The target is LptA from Ectothiorhodospira, a protein of the system that exports lipopolysaccharide to the outer membrane. Its binding site is the edge of a β-sheet and the neighboring loops.

Target sequence: MHPVHDLGLRPWALLLLPLLLWASGATAQQDTELPVHVEADRAHLDDRRGISIYRGNVTITQGDTVIRGDVVTVHSPERELERMEAEGEPARLDTLDKDGRPVHAEAQRMTFLPPSQEVILSGNARILQSEDEFRGDRIVYDLEKAVLEASTGETGRVEAIFTPGERPAETE

Starting minibinder, 83 residues: SEEELERELREALEELAREGGLTVRVERPDGSVVVVHFFAGSARSASSFPSYLSPELSSFSEEEKRRFLEALRRAVEEARRRR

Here is the predicted structure of the unmutated complex.
């Protein structure tokens, strides 16, 4: 017979190890019911209107979704998360699509809509999805369907950059 | 003990799920703030609670964890009183 904790670590260090393994193994898509964690320099909370405004080095996390910006507004009327609006130079979003693949987005302004799983990007918008890059003045991205719609204000053209080496095996 | 504190936190969050949500605010020593929004159903996901106490995700010191739990307890008591 021998003890199960023979790693020679202190008891509190053993608690940290399981938490690390748990956090690093998460690949599930975000759930709108998950708590929203915010770090900022300043916060103004209006519980009656369900509006919270965060300013300065803002980081917002919900599940696998991370939003960073200079100003972020959280709209949660009646204690239900409706949308999050971010502004920055650029504002940034990192998340996973429904298949667990990384999605990175940048824009001057963005709106995340958790109930519909949409991201709306405005102002020098850019999305990186599985090493493919999409750019436009405005991009609407559906995280659930993995479909995007992009436009420019003047030409109506969208710029897409595909990474070489990601070829389907079914090419004959 | 930390075990008793974690159980009390879980109990409080489960009761707040019936209240429809909670927002907890903690000020850090450098003047910045940490805010956690719990929505309807947040406490029903058992996997969401360990993430918020993870040192990797919250960067909370032990004092910040105590302040968070105190703020949470106060918010629960206030929500119960509004009944």

The binder's second strand pairs with that edge: binder V33, V35 and H37 form backbone hydrogen bonds with target A40, V38 and V36, respectively. All structures and binding outcomes here are computed, and none is measured.

## Mutant 1

E8R/P29D/E56F changes binder residues in the first helix, a loop and the second helix, none in steady contact with the target. Might this mutant be expected to bind more poorly than the starting design?

Result: No; it should bind better, and it becomes the best design so far. Binder F56 lies against target H37, while binder V34, V35 and R44 gain contacts with target E39, L45 and E33, respectively. Aromatic packing plausibly helps, though no single replacement can be credited.

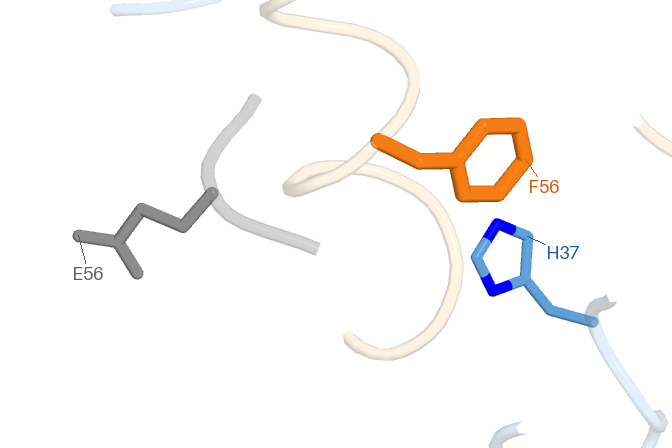
E56F beside target H37, with the old binder laid onto the new pose, the old side chain gray, the new one orange and the target blue. The close-ups each come from a single predicted structure, whose polar contacts are dashed; the text counts only contacts that most of the models share.

## Mutant 2

Binder E2, in the first helix, has no lasting target contact. Would E2Y make the binder better?

Result: Probably not; predicted binding looks unchanged, and the replacement is not kept. The tyrosine reaches target W12, but this contact outside the main site apparently adds little.

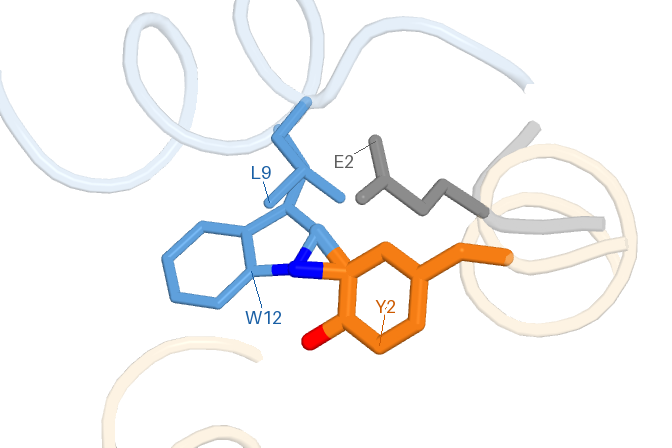
E2Y with target L9 and W12, the old binder laid onto the new pose.

## Mutant 3

Binder R25, in the first strand, hydrogen-bonds to the backbone of target A43; binder L53, in the second helix, has no steady target partner. If we make R25I/L53F, do we lose affinity?

Result: No, predicted affinity holds, and the best design so far stays in place. Binder I25 packs against target L45, while binder F53 finds no partner. Nonpolar packing may compensate for the lost hydrogen bond.

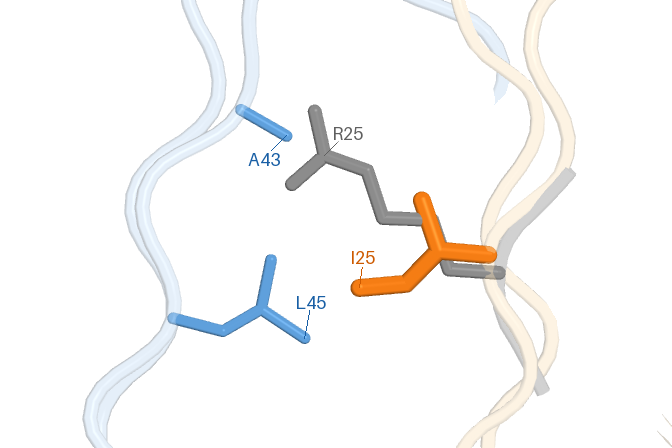
R25I with target A43 and L45.

## Mutant 4

Binder R28, in the first strand, and R44, in a loop, form salt bridges with target E39 and E33. Binder V35 rests against target L45 and Y54. Is binding enhanced by R28K/V35I/R44K?

Result: No, it is predicted to be diminished. Binder K28 and I35 preserve the old contacts, but K44 loses its salt bridge. That loss or the extra bulk of isoleucine could be responsible.

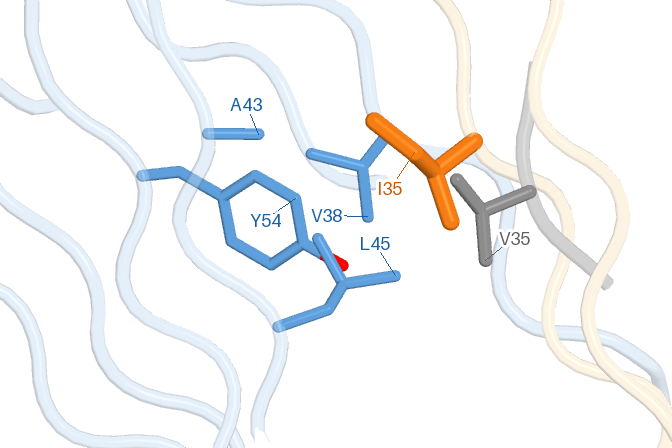
V35I with target V38, A43, L45 and Y54.

## Mutant 5

Binder S45, in a loop, only grazes target L34. Is S45N an upgrade?

Result: Yes, a predicted upgrade, and it is carried forward. Binder N45 hydrogen-bonds to target E33, and binder A40 and F49 gain packing with target R79 and L34, although binder S42 loses a hydrogen bond. The longer amide probably reaches polar partners that serine cannot.

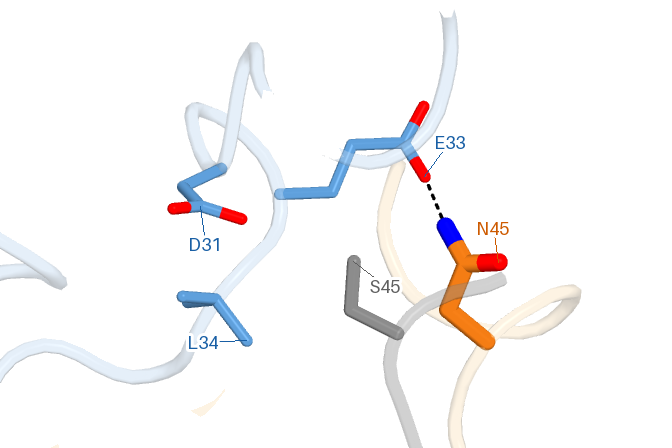
S45N with target D31, E33 and L34.

## Mutant 6

Binder loop residue G20 brushes target R79, binder R25 contacts target A43 and L45, and binder V35 sits against target L45 and Y54. Judge G20Y/R25L/V35F: does binding drop?

Result: Yes, predicted binding drops sharply. The mutant cannot be placed reliably on the target, so contacts offer no explanation. Crowding of the paired strands by phenylalanine is one possibility.

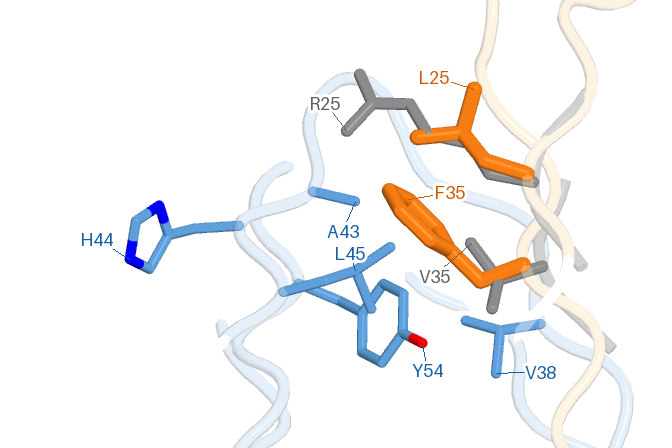
V35F and R25L laid onto the earlier design's pose, with target V38, A43, H44, L45 and Y54.

## Mutant 7

Binder V35 touches target L45 and Y54, while binder R82, in the third helix, lies near the like charge of target R79. Might V35L/R82E be expected to bind more poorly?

Result: Yes, much poorer binding is expected. Leucine keeps valine's contacts, and binder E82 forms no salt bridge. Binder R25 loses its bond to target A43, and binder Y52 leaves target H37. Leucine may fit the strand interface less well, but its effect is not isolated.

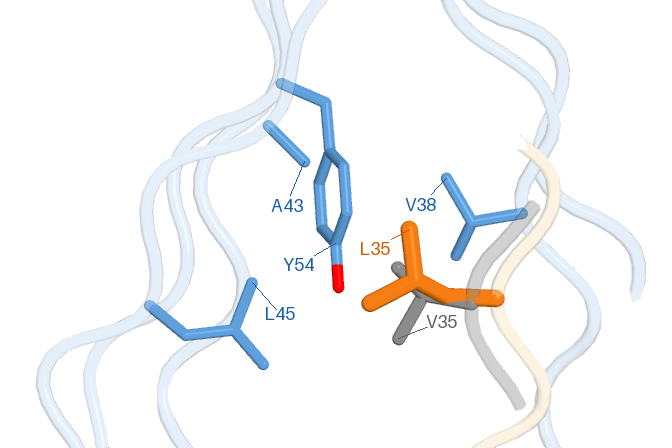
V35L with target V38, A43, L45 and Y54.

## Mutant 8

Binder S42, in a loop, leans on target E33, and binder V35 on target L45 and Y54. Would V35F/S42P make the binder better?

Result: Probably not; it looks far worse in the prediction. Binder F35 adds contact with target A43, but hydrogen bonds vanish between binder V33 and target A40 and between binder R25 and target A43. The proline hardly reaches target E33. The large aromatic ring may pry the strands apart, though proline could also contribute.

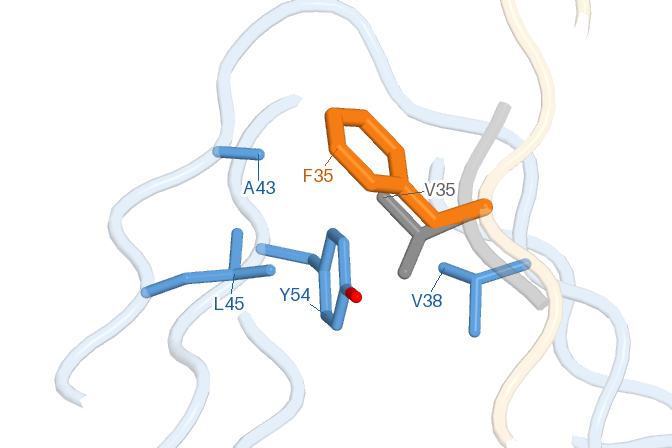
V35F with target V38, A43, L45 and Y54.

## Mutant 9

Binder E78, in the third helix, makes no sustained contact with the target. If we make E78R, do we lose affinity?

Result: No, modelled affinity is about the same, and the replacement is not adopted. Arginine finds no partner either, which probably explains why reversing the charge matters so little.

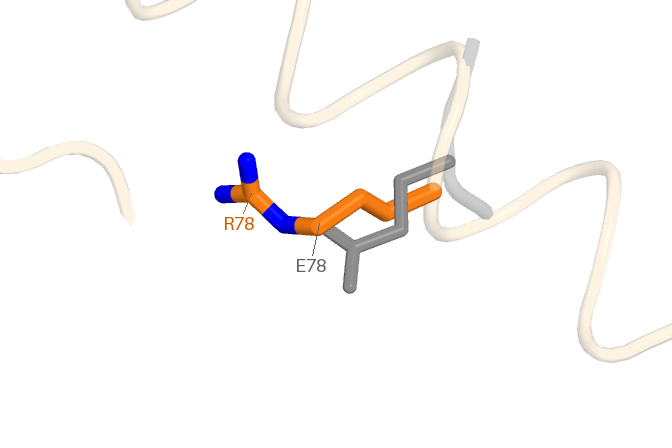
E78R, with no target residue close enough to draw.

## Mutant 10

Three binder residues surround target R79: G21 in the first strand skims it, loop residue A40 packs against it and shares a backbone hydrogen bond, and R82 sits nearby. Is binding enhanced by G21Y/A40M/R82V?

Result: No, computed binding is diminished. Binder Y21 hydrogen-bonds to target S76 and lies against target R79, but binder M40 and V82 make no steady contact. Binder R25, F49 and Y52 each lose some packing, and together the losses seem to outweigh the gains.

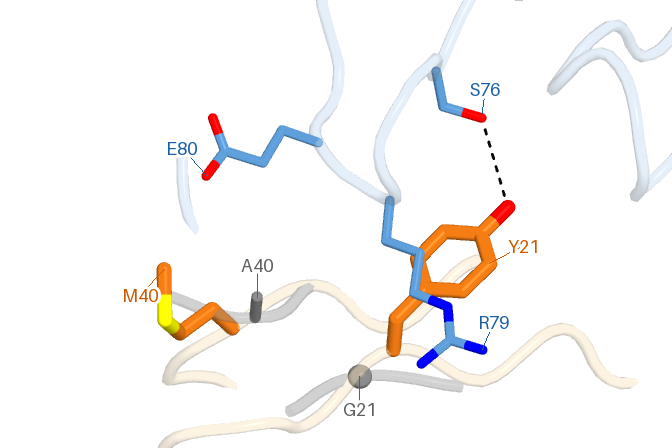
A40M and G21Y with target S76, R79 and E80, the old binder laid onto the new pose.

## Mutant 11

Binder Y52, in the second helix, nestles among target L34, P35, H37 and G63, hydrogen-bonding to the backbone of P35 and G63. Is Y52F an upgrade?

Result: No, a predicted downgrade. Phenylalanine retains only the packing with target P35. Since just the hydroxyl is removed, its hydrogen bonds probably hold the ring where it can pack fully.

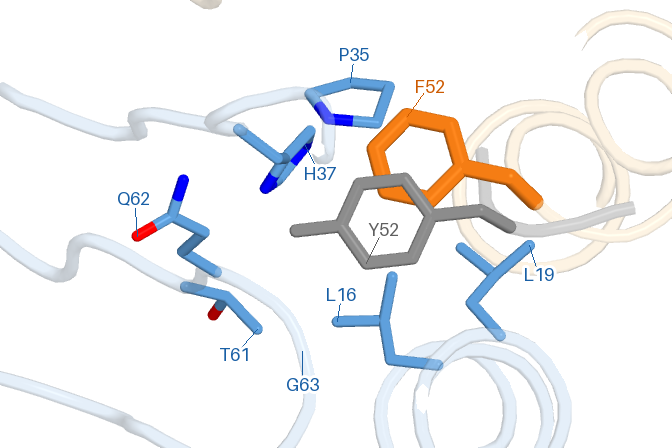
Y52F with target residues including P35, H37, Q62 and G63.

## Mutant 12

Binder G31, in the second strand, lightly touches target D41, and binder V35 meets target L45 and Y54. Binder loop residue F39 fits among target V36, S76, R79 and L81. Judge G31H/V35F/F39W: does binding drop?

Result: Yes, it is predicted to drop steeply, and no dependable bound arrangement emerges. All three replacements add bulk, so crowding is plausible, but there are no contacts to confirm it.

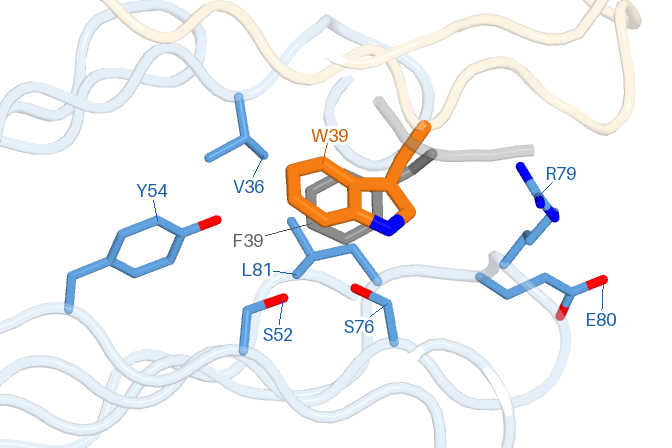
F39W with target residues including V36, Y54, S76, R79 and L81.

## Mutant 13

Binder R28 forms a salt bridge with target E39, binder Y52 bonds to target P35 and G63, and binder F56 covers target H37 and E39. Might R28E/Y52Q/F56L be expected to bind more poorly?

Result: Yes, far poorer binding is expected. None of the new side chains holds a target contact, and the binder shifts. Losing both rings probably costs packing, and binder E28 may be repelled by target E39.

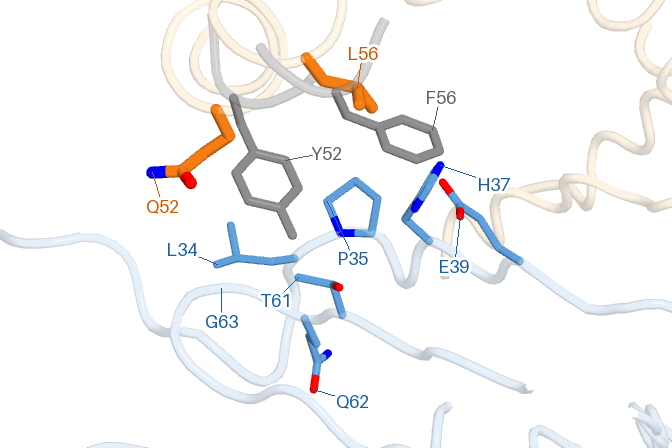
Y52Q and F56L with target residues including L34, P35, H37, E39 and G63.

## Mutant 14

Binder Y52 and F56 both touch target H37, with Y52 also bonded to the target backbone, and binder R82 lies near target R79. Would Y52R/F56D/R82Q make the binder better?

Result: Probably not; predicted binding looks worse. Binder R52 forms a salt bridge with target D31 and touches target L34, but binder D56 scarcely meets target H37 and binder Q82 has no partner. The new charge pair seems a poor substitute for aromatic packing.

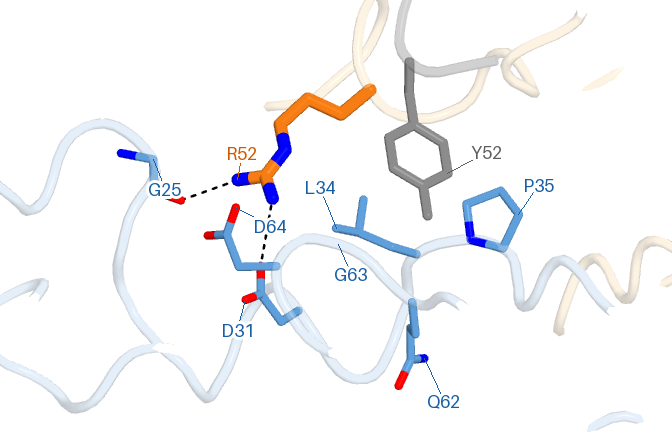
Y52R with target residues including D31, L34, P35 and G63.

## Mutant 15

Binder G20 grazes target R79, binder R28 pairs with target E39, and binder F56 lies over target H37 and E39. If we make G20W/R28K/F56H, do we lose affinity?

Result: Yes, predicted affinity falls a long way. The modelled complex is too uncertain to show why. Tryptophan may strain a loop suited to glycine, or the more polar histidine may pack less well than phenylalanine.

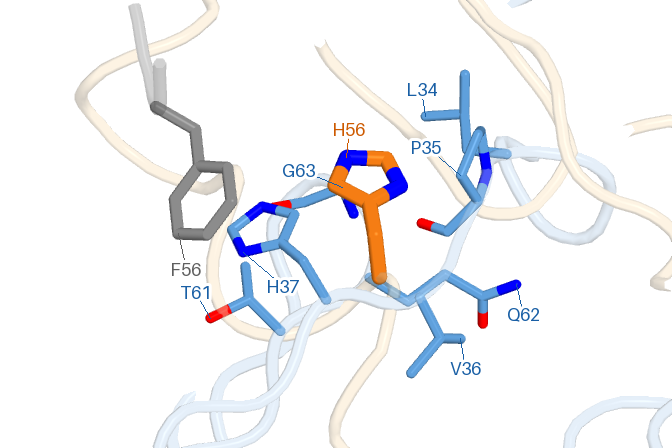
F56H laid onto the earlier design's pose, with target residues including P35, H37 and T61.

## Mutant 16

Binder L16, in the first helix, has no steady target contact, and binder loop residue G41 just brushes target E33. Is binding enhanced by L16A/G41P?

Result: Yes, it is predicted to be enhanced, making this the best design so far. Neither new residue holds a target contact. Binder S42 gains a hydrogen bond to target E33, and binder L53 and R82 settle against target H37 and R79. Meanwhile binder R28 and V34 release target E39, and binder A40 loses its backbone bond to target R79. The benefit appears indirect, perhaps through a stiffer loop or altered internal packing.

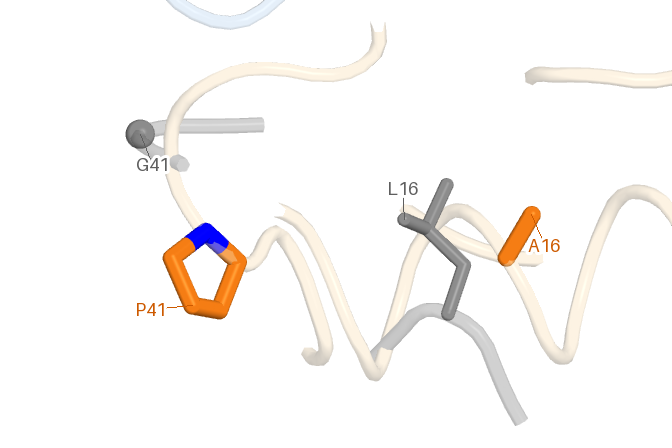
G41P and L16A, the old binder laid onto the new pose, with no target residue close enough to draw.

## Mutant 17

Binder H37, in the second strand, pairs with and packs against target V36, and also hydrogen-bonds to target Y54. Is H37E an upgrade?

Result: No, a large predicted downgrade. The binder docks differently, its E37 forming a salt bridge with target R42 and hydrogen bonds with target A43, H44 and L45. A carboxylate probably suits the largely nonpolar original location poorly.

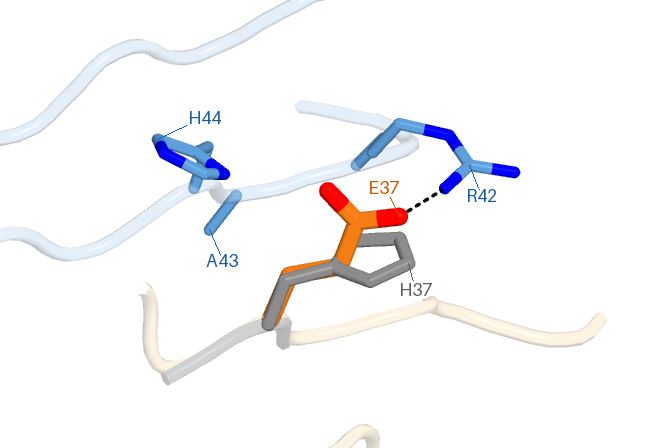
H37E with target R42, A43 and H44, the old binder laid onto the new pose.

## The design and its interface

The best design overall is mutant 16, which carries E8R/L16A/P29D/G41P/S45N/E56F and is predicted to bind far better than the start.

Final sequence: SEEELERRLREALEEAAREGGLTVRVERDDGSVVVVHFFAPSARNASSFPSYLSPFLSSFSEEEKRRFLEALRRAVEEARRRR

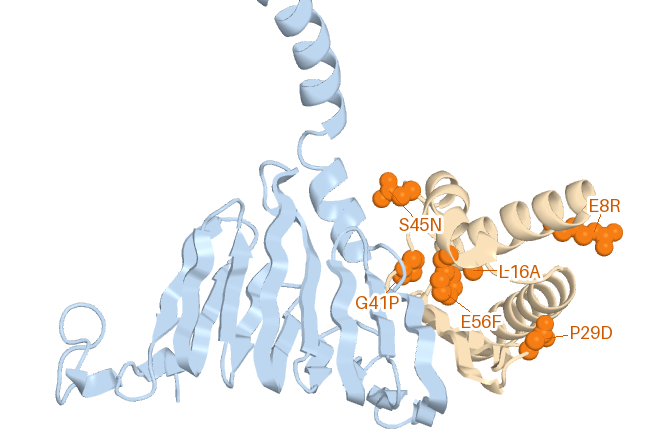
The whole final complex, target pale blue and binder pale orange, with side chains that differ from the start as orange spheres.

The predictions favor a binder strand that extends the target's sheet through binder V33, V35 and H37. Histidine suits binder position 37, where it packs and bonds to target Y54. Compact valine is the safest choice at binder position 35: every mutant with a larger residue there fares worse, though each carries other replacements too.

Beside the strand, the predictions favor aromatic packing: binder F39 against target V36 and L81, and binder F49, Y52 and F56 across target L34, P35 and H37. The clearest case is binder Y52, whose hydroxyl appears to anchor its ring. In the binder's loop, asparagine is favored at position 45, where it finally bonds to target Q30, and P41 is favored in combination with A16.

The predictions offer no gain from the peripheral replacements E2Y and E78R, and no mutant that removes the like charge at binder R82 comes out ahead. They argue against glutamate at binder position 37 and against giving up tyrosine at 52. Less certainly, they also disfavor replacing binder F56 or adding bulk at binder positions 20 and 35.